The target is a thioesterase from Alphaproteobacteria, and the binder is a 63-residue miniprotein.

Target sequence: MSAYQREILVRFAHCDPGGIVFYPRYFEMINGIVEDWFEDAVGVSFSGMLFHRNLATPTVHFDVDFVARSAMGERLTFFLTVERMGTSSFDLRHVGTCHGEERLRCAQTLLFTDAKAMKSLPIPDDLRPRMERYLTGG

Starting design: SSLDFLISVLEYLERNDPDFAIFVYEDKVAVAERVAEGEREVRVYREEGDGSLILLIAVRERF

Predicted starting complex, target first:
Amino acid sequence: MSAYQREILVRFAHCDPGGIVFYPRYFEMINGIVEDWFEDAVGVSFSGMLFHRNLATPTVHFDVDFVARSAMGERLTFFLTVERMGTSSFDLRHVGTCHGEERLRCAQTLLFTDAKAMKSLPIPDDLRPRMERYLTGG
Amino acid sequence: SSLDFLISVLEYLERNDPDFAIFVYEDKVAVAERVAEGEREVRVYREEGDGSLILLIAVRERF
């Protein structure tokens, strides 16, 4: 399939005093899922990219809709797809669901850079085809 | 970071719930506005050397 899936348990630490996810914690979840996707599906961990390949993938844009609240103890299923592959940049789409109900949608643009100078680099030739497995609309 | 700035802005908005607010920190500008009952938009920009703004983060909240 063309979507990468991860389940995240909503924990106490994610929530406000009323037991509802505090919105910024979703960004932490999303960024963690991107790291998991690189390791599991693309074949390189963030530490491998940074320390062995001198690569980083900073986010240059987020566009997020918080559609419905999520509560402590719920299990959120996140779906990650690639919406676009450019020369150096790529767009990811994230959808978080619970019991089939959409809770958030996110469009995220990332850029491959040199980790030292933070100068843009082309998407590495060995990584591109593995990322393209998740490209939608193709 | 842009995300740390956004988090601070969101905390302020939750506490104060203004109809419109602008926040400035270093080269970052955030604009928050109520766009309808129960709906808020927050946009975070980076200011370039020529004074133009590059949109980094857009958040929409609908409950």

Nothing described here has been made or assayed; the structures and the effects on binding are all computed.

### L56V

Leu56 sits in the binder's strand 4, the edge that pairs with a strand of the target. Its modelled contacts there are all backbone hydrogen bonds, to the target's His61 and Phe62. The change swaps leucine for the slightly smaller valine. Were the binder to carry L56V, how would it be predicted to fare against the target relative to the incumbent, which at this point is the starting design?

Likely on par with it. Val56 keeps the same backbone hydrogen bonds to His61 and Phe62. A probable reason is that the contacts here come from the backbone, so trimming a nonpolar side chain costs little. The starting design remains the incumbent.

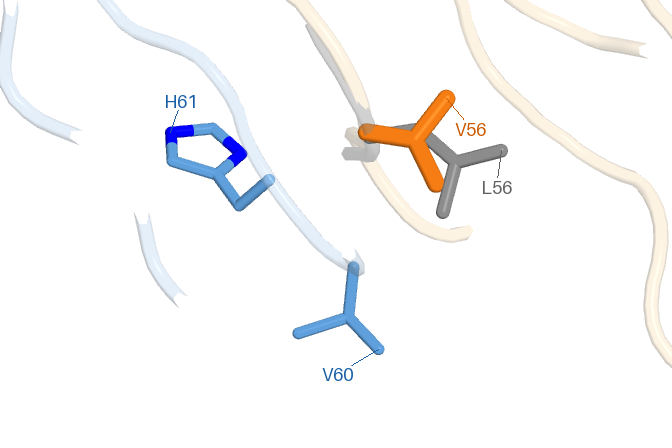
Close-up of L56V, with the old side chain in gray, the new one in orange, and the target's Val60 and His61 in blue. Here and below, any dashes link polar atoms that lie close in one sampled model; the text goes by what most predictions agree on, which may be fewer bonds.

### R62E

Arg62 lies near the end of strand 4. It forms a salt bridge with the target's Asp65 and backbone hydrogen bonds with Phe66, though it also sits close to the like-charged Arg105. The change reverses its charge. Does R62E leave predicted binding unchanged?

No, predicted binding goes down. The model does not settle on a trustworthy placement for this variant, so its new contacts can't be read. The likely problem is charge: glutamate would face Asp65 with a negative charge where arginine offers a positive one. The incumbent stays as it is.

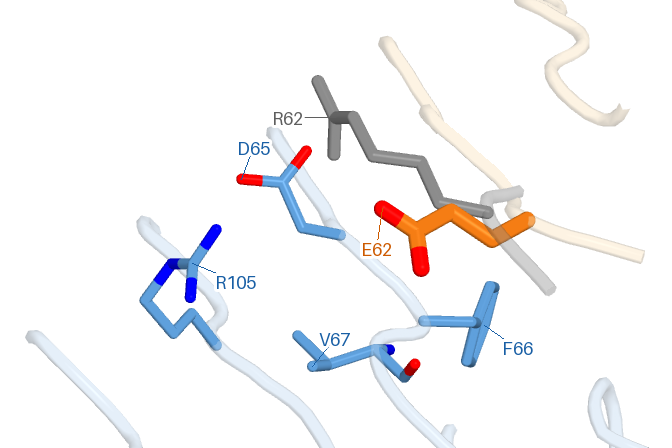
Close-up of R62E, with the target's Asp65, Phe66, Val67 and Arg105.

### L6F

Leu6 is on helix 1, where it rests against the target's Phe27. The change puts a larger, aromatic side chain in its place. Would L6F be a predicted step backward for this binder?

No, it looks more like standing still. Phe6 still lies against Phe27, but the binder's Leu3, one turn earlier on the helix, loses its own contact with that residue. One contact is kept and a neighboring one goes, which may be why the extra bulk brings no predicted gain. The starting design is still the incumbent.

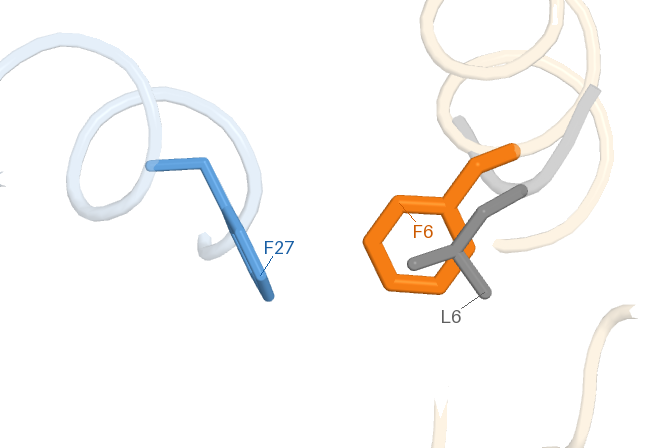
Close-up of L6F, with the target's Phe27.

### E14Y

Glu14 is farther along helix 1, close to the target's Asp16. Both carry a negative charge. The change replaces the acid with a neutral aromatic residue that can also hydrogen-bond. Would ordering E14Y be predicted to give a better binder than the incumbent?

Yes, a far better one. Tyr14 forms a hydrogen bond to Asp16 and packs against the target's Phe22 and Tyr23. The whole pose shifts too: Leu3 now meets Asn31, Ile7 meets Glu28, and Leu10 meets Phe27, while Leu3 and Leu6 leave Phe27 and Leu55 leaves His61. The likely reason is that a repulsive charge pair gives way to a hydrogen bond and aromatic packing. E14Y is carried forward, and the design that holds it is the new incumbent.

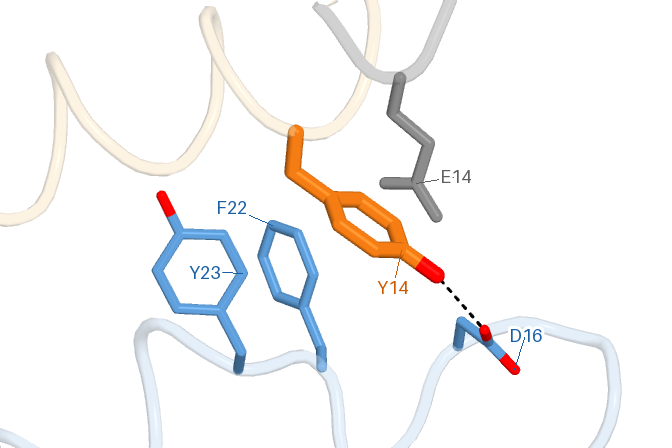
Close-up of E14Y, with the target's Asp16, Phe22 and Tyr23.

### K28F

Lys28 belongs to strand 2 and has no lasting contact with the target. The change trades its charge for an aromatic ring. Were the binder to carry K28F, how would it be predicted to fare relative to the incumbent?

Likely far worse. Phe28 makes no lasting contact with the target either, yet the pose moves. Leu3 and Leu6 return to Phe27 and Leu55 to His61, while the contacts of Leu3 with Asn31, Ile7 with Glu28 and Leu10 with Phe27 disappear. The drop goes along with that shift, but the contacts don't show why a change at this position should cause it. The E14Y design remains the incumbent.

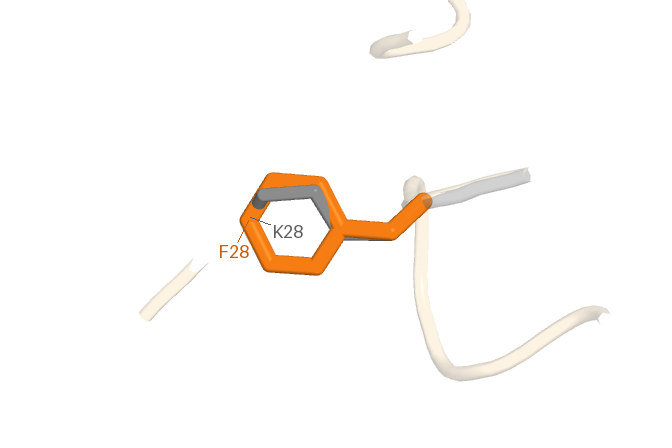
Close-up of K28F, with the old binder laid onto the new pose and no target residue close enough to be drawn.

### L10K

Leu10, on helix 1, nestles among the target's Tyr23, Pro24 and Phe27. The change gives this position a long, positively charged side chain. Does L10K leave predicted binding unchanged?

No, it goes down, and by a large margin. The modelled complex is too uncertain for any new contacts to be trusted. A charged group is probably a poor match for such a largely nonpolar spot. The incumbent is unchanged.

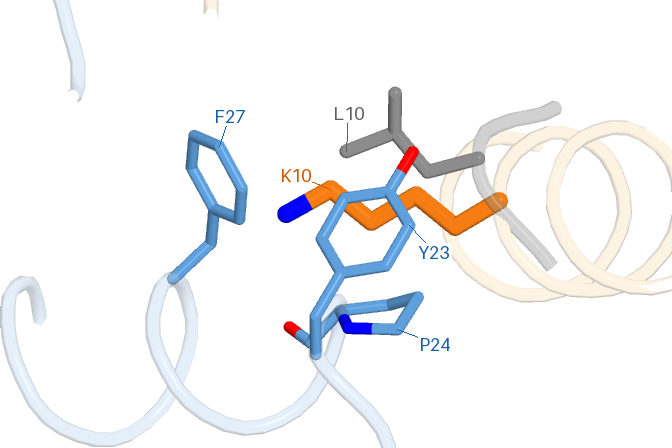
Close-up of L10K, with the variant laid onto the earlier design's pose and the target's Tyr23, Pro24 and Phe27.

### E11V

Glu11, next along helix 1, does two jobs: it packs against the target's Phe22 and Pro24, and it forms a salt bridge with Arg25. The change leaves a short, nonpolar side chain. Would E11V be a predicted step backward?

Yes, predicted binding worsens greatly. Val11 still touches Phe22, but its links to Pro24 and Arg25 are gone. The pose shifts as well: Leu3 and Leu6 move to Phe27 and Ile7 to Pro24, while Leu3 loses Asn31, Ile7 loses Glu28 and Leu10 loses Tyr23. Losing the negative charge opposite Arg25 is a likely part of the cause. The E14Y design holds its place.

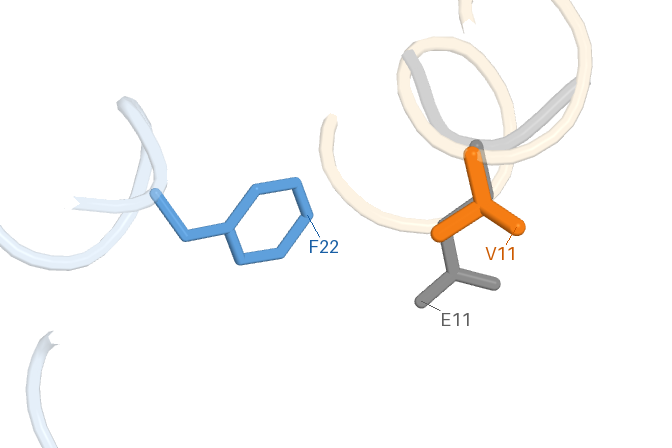
Close-up of E11V, with the old binder laid onto the new pose and the target's Phe22.

### R60P

Arg60 is in strand 4. Its backbone hydrogen-bonds with the target's Phe62 and Val64, and its side chain lies against Asp63. The change brings in proline. Would ordering R60P be predicted to give a better binder than the incumbent?

No, a far worse one. No reliable arrangement of the complex emerges, so there are no new contacts to describe. Proline has no backbone N–H to offer, which probably makes it a bad fit for a strand held by backbone hydrogen bonds. The incumbent stays.

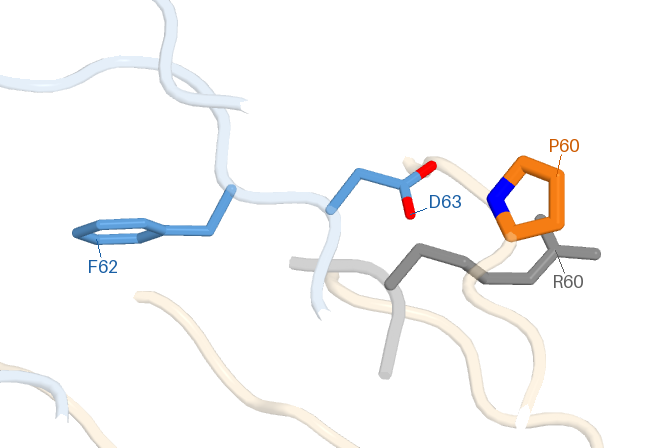
Close-up of R60P, with the variant laid onto the earlier design's pose and the target's Phe62 and Asp63.

### I7Y

Ile7, on helix 1, packs against the target's Phe27 and Glu28. The change makes the side chain larger, aromatic and able to hydrogen-bond. Were the binder to carry I7Y, how would it be predicted to fare relative to the incumbent?

Likely far worse. Tyr7 turns to Pro24, packing on it and hydrogen-bonding to its backbone, and no longer meets Phe27 or Glu28. Elsewhere, Leu3 loses Asn31 and Glu11 loses its salt bridge with Arg25. The new hydrogen bond apparently doesn't make up for these losses, perhaps because the larger side chain doesn't fit where isoleucine did. The incumbent is kept.

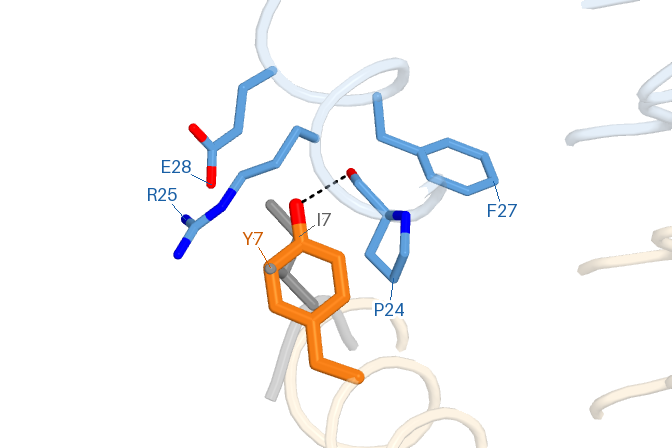
Close-up of I7Y, with the target's Pro24, Arg25, Phe27 and Glu28.

### R62N

In the incumbent, Arg62 forms salt bridges with the target's Asp63 and Asp65 and backbone hydrogen bonds with Val64 and Phe66. The change leaves a shorter side chain that is polar but uncharged. Does R62N leave predicted binding unchanged?

No, it falls sharply. The model gives no dependable pose from which to read contacts. Asparagine can't supply the positive charge that faces the two aspartates, and that is the likeliest reason. The E14Y design remains the incumbent.

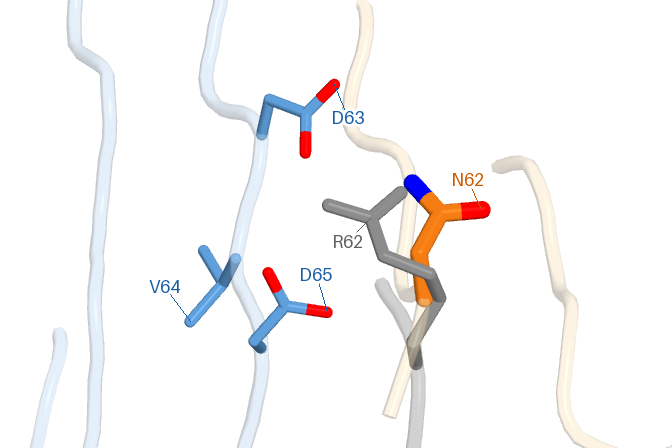
Close-up of R62N, with the variant laid onto the earlier design's pose and the target's Asp63, Val64 and Asp65.

### R40K

Arg40, in strand 3, no more than grazes the target's Tyr23. The change keeps the positive charge and alters the shape of the side chain. Would R40K be a predicted step backward?

Yes, predicted binding becomes far worse. Lys40 has no lasting contact with the target, and the pose shifts: Leu3 and Leu6 go to Phe27 and Ile7 to Pro24, while Leu3 loses Asn31, Ile7 loses Glu28 and Leu10 loses Phe27. So slight a contact doesn't explain so large a drop, and the cause remains open. The incumbent is unchanged.

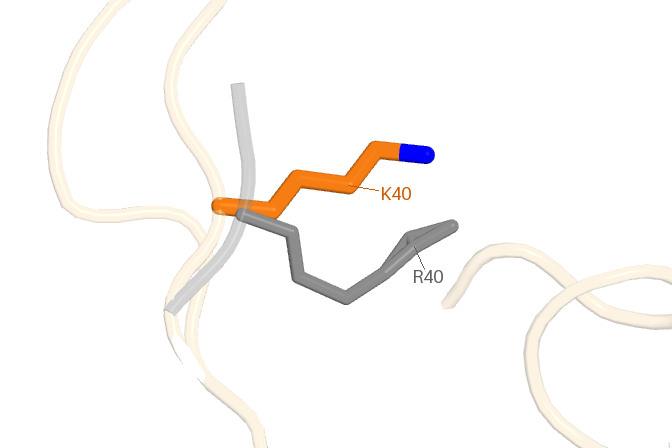
Close-up of R40K, with the old binder laid onto the new pose and no target residue close enough to be drawn.

### R60I

Arg60 comes up again, with its backbone hydrogen bonds to the target's Phe62 and Val64 and its side chain against Asp63. This time the change is to isoleucine, which is nonpolar but, unlike proline, keeps its backbone N–H. Would ordering R60I be predicted to give a better binder than the incumbent?

No, a far worse one. Once more the modelled pose is too unsure to yield contacts. Since isoleucine can still make backbone hydrogen bonds, the loss of a positive charge beside Asp63 is the more likely reason here. The incumbent stays.

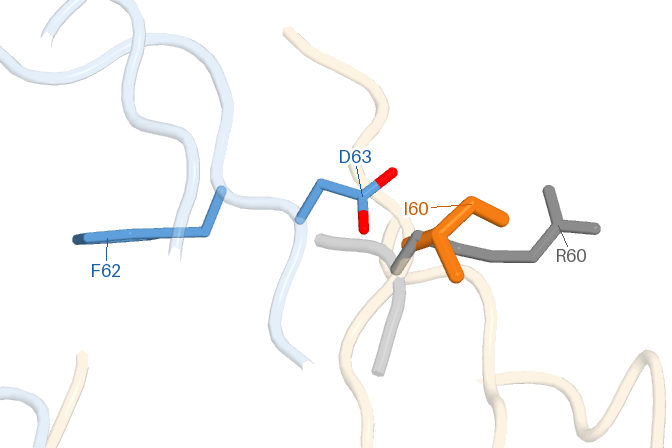
Close-up of R60I, with the variant laid onto the earlier design's pose and the target's Phe62 and Asp63.

### V59G

Val59, in strand 4, packs against the target's Phe27 and Phe62. The change removes the side chain altogether. Were the binder to carry V59G, how would it be predicted to fare relative to the incumbent?

Likely far worse. The complex can't be placed with any confidence, so the new contacts are unknown. Glycine has nothing to set against the two phenylalanines, which probably accounts for much of the loss. The E14Y design is still the incumbent.

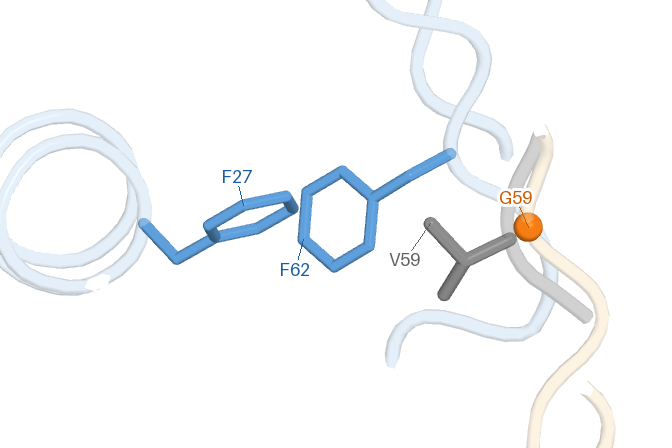
Close-up of V59G, with the variant laid onto the earlier design's pose and the target's Phe27 and Phe62.

### F63L

Phe63 is the binder's last residue, in a loop just after strand 4, and packs against the target's Tyr23 and Phe66. The change keeps the position nonpolar but gives up the aromatic ring. Does F63L leave predicted binding unchanged?

No, it drops by a large margin. Leu63 only brushes Tyr23 and Arg69, and the contact with Phe66 is gone. The smaller side chain probably can't cover the same surface. The incumbent is kept.

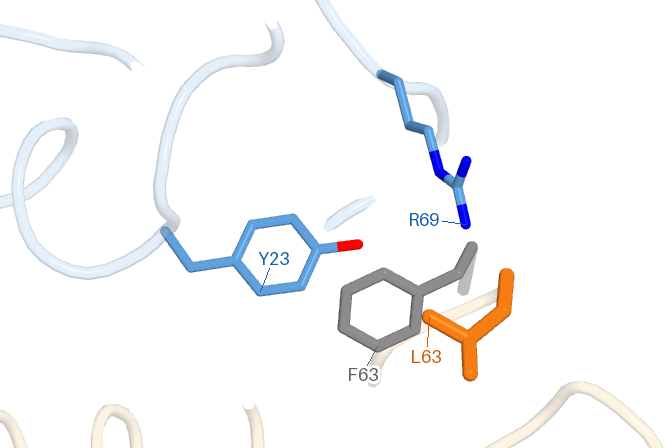
Close-up of F63L, with the old binder laid onto the new pose and the target's Tyr23 and Arg69.

### L10F

Leu10 returns, still set among the target's Tyr23, Pro24 and Phe27. This change stays nonpolar but adds bulk and an aromatic ring. Would L10F be a predicted step backward?

Yes, predicted binding worsens. Phe10 meets Phe22, Tyr23 and Pro24 but not Phe27. Ile7 gains Pro24, while Leu3 loses Asn31 and Glu11 loses its salt bridge with Arg25. The larger ring may be more than this spot accommodates without disturbing its neighbors. The incumbent remains.

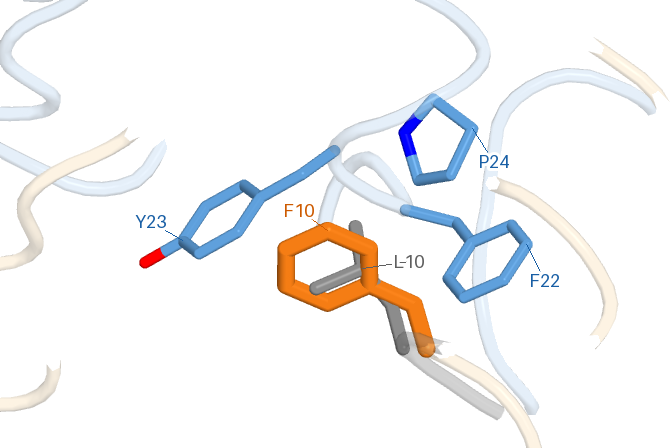
Close-up of L10F, with the old binder laid onto the new pose and the target's Phe22, Tyr23 and Pro24.

### E61M

Glu61, in strand 4, hydrogen-bonds to the target's Tyr23 and packs against Tyr23 and Phe66. The change replaces the charged side chain with a flexible, nonpolar one. Would ordering E61M be predicted to give a better binder than the incumbent?

Yes, a better one. Met61 gives up the hydrogen bond but packs against Tyr23, Phe27 and Phe66. A nonpolar side chain probably suits this aromatic cluster better than a charged one. E61M is carried forward, so the incumbent now holds both E14Y and E61M.

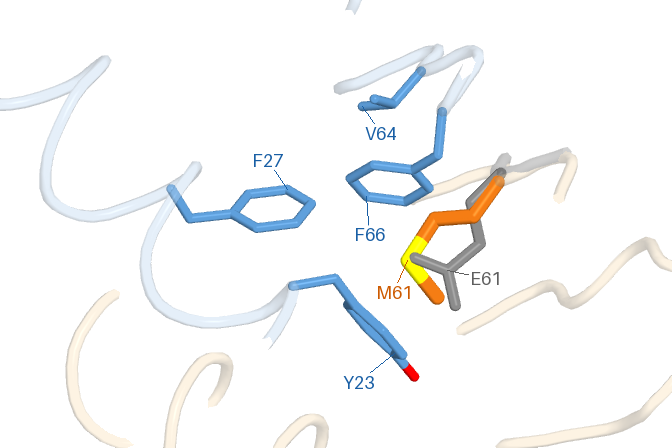
Close-up of E61M, with the target's Tyr23, Phe27, Val64 and Phe66.

### I7R

Ile7 also comes up a second time, packed against the target's Phe27 and Glu28. The change introduces a long, positively charged side chain near that glutamate. Were the binder to carry I7R, how would it be predicted to fare relative to the incumbent?

Likely worse. Arg7 does form a salt bridge with Glu28 and packs on it, but the contact with Phe27 is lost. Ile57 gains contacts with Thr59, Val60 and Phe62, while Leu3 loses Asn31 and Leu6 loses Phe62. The salt bridge probably doesn't repay the lost nonpolar packing. The incumbent is unchanged.

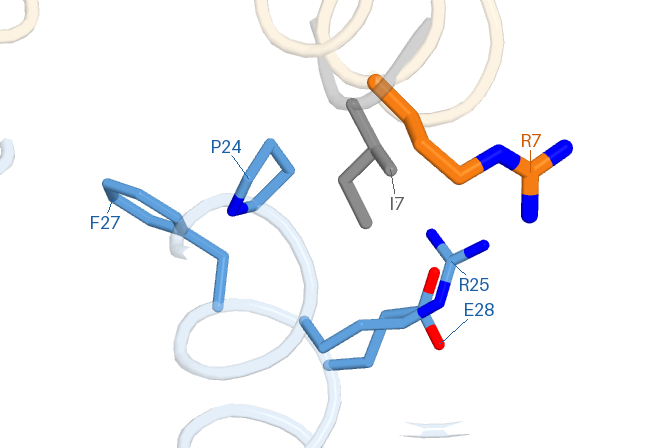
Close-up of I7R, with the target's Pro24, Arg25, Phe27 and Glu28.

### R62K

Arg62 appears once more, with its salt bridges to the target's Asp63 and Asp65 and its backbone hydrogen bonds with Val64 and Phe66. This change keeps the positive charge. Does R62K leave predicted binding unchanged?

Yes, about unchanged. Lys62 keeps the backbone hydrogen bonds and packs against Asp65, though its salt bridges are no longer seen. The binder's Arg60 now forms salt bridges with both aspartates. Keeping positive charge near this acidic pair is the likely reason that little is lost. The incumbent stays as it is.

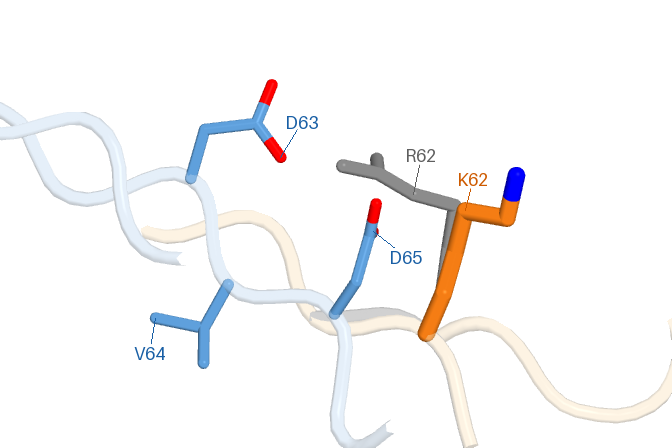
Close-up of R62K, with the target's Asp63, Val64 and Asp65.

### What this target wants from a binder

The overall best is the starting design with E14Y and E61M, predicted to bind far better than the start.

Final design: SSLDFLISVLEYLYRNDPDFAIFVYEDKVAVAERVAEGEREVRVYREEGDGSLILLIAVRMRF

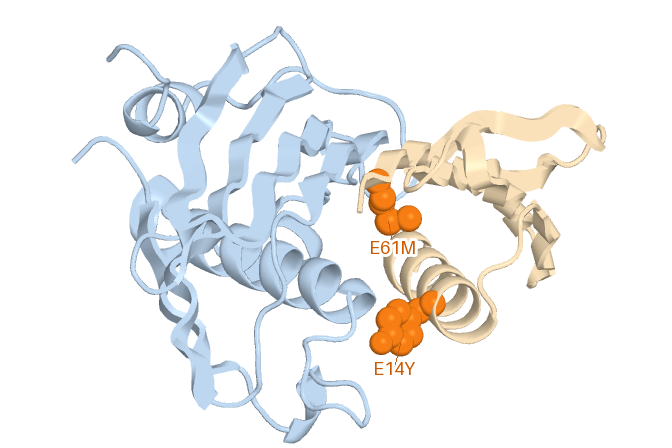
The whole final complex, with the target in pale blue, the binder in pale orange, and the side chains that differ from the start as orange spheres.

The predictions favor a binder that presents two surfaces, a helix and a strand. On helix 1, positions 7 and 10 want nonpolar side chains of moderate size, isoleucine and leucine, against the target's Phe27 and its neighbors; charged or bulkier aromatic replacements all do worse. Position 11 favors glutamate, which can pair with Arg25. Position 14 favors tyrosine over an acid, since Asp16 is close by.

On strand 4, position 59 needs a real side chain such as valine, and position 61 prefers methionine to glutamate among Tyr23, Phe27 and Phe66. Position 60 favors arginine over proline or isoleucine. Position 62 needs a positive charge near Asp63 and Asp65: arginine and lysine rank alike, while glutamate and asparagine fall behind. At the end of the chain, phenylalanine at 63 outdoes leucine.

Some advice is less certain. L56V and L6F look neutral, but only in the starting design, before the pose shifts. Positions 28 and 40 scarcely touch the target, yet the one change tried at each is predicted to be very costly, for reasons the contacts don't reveal. They are best left alone.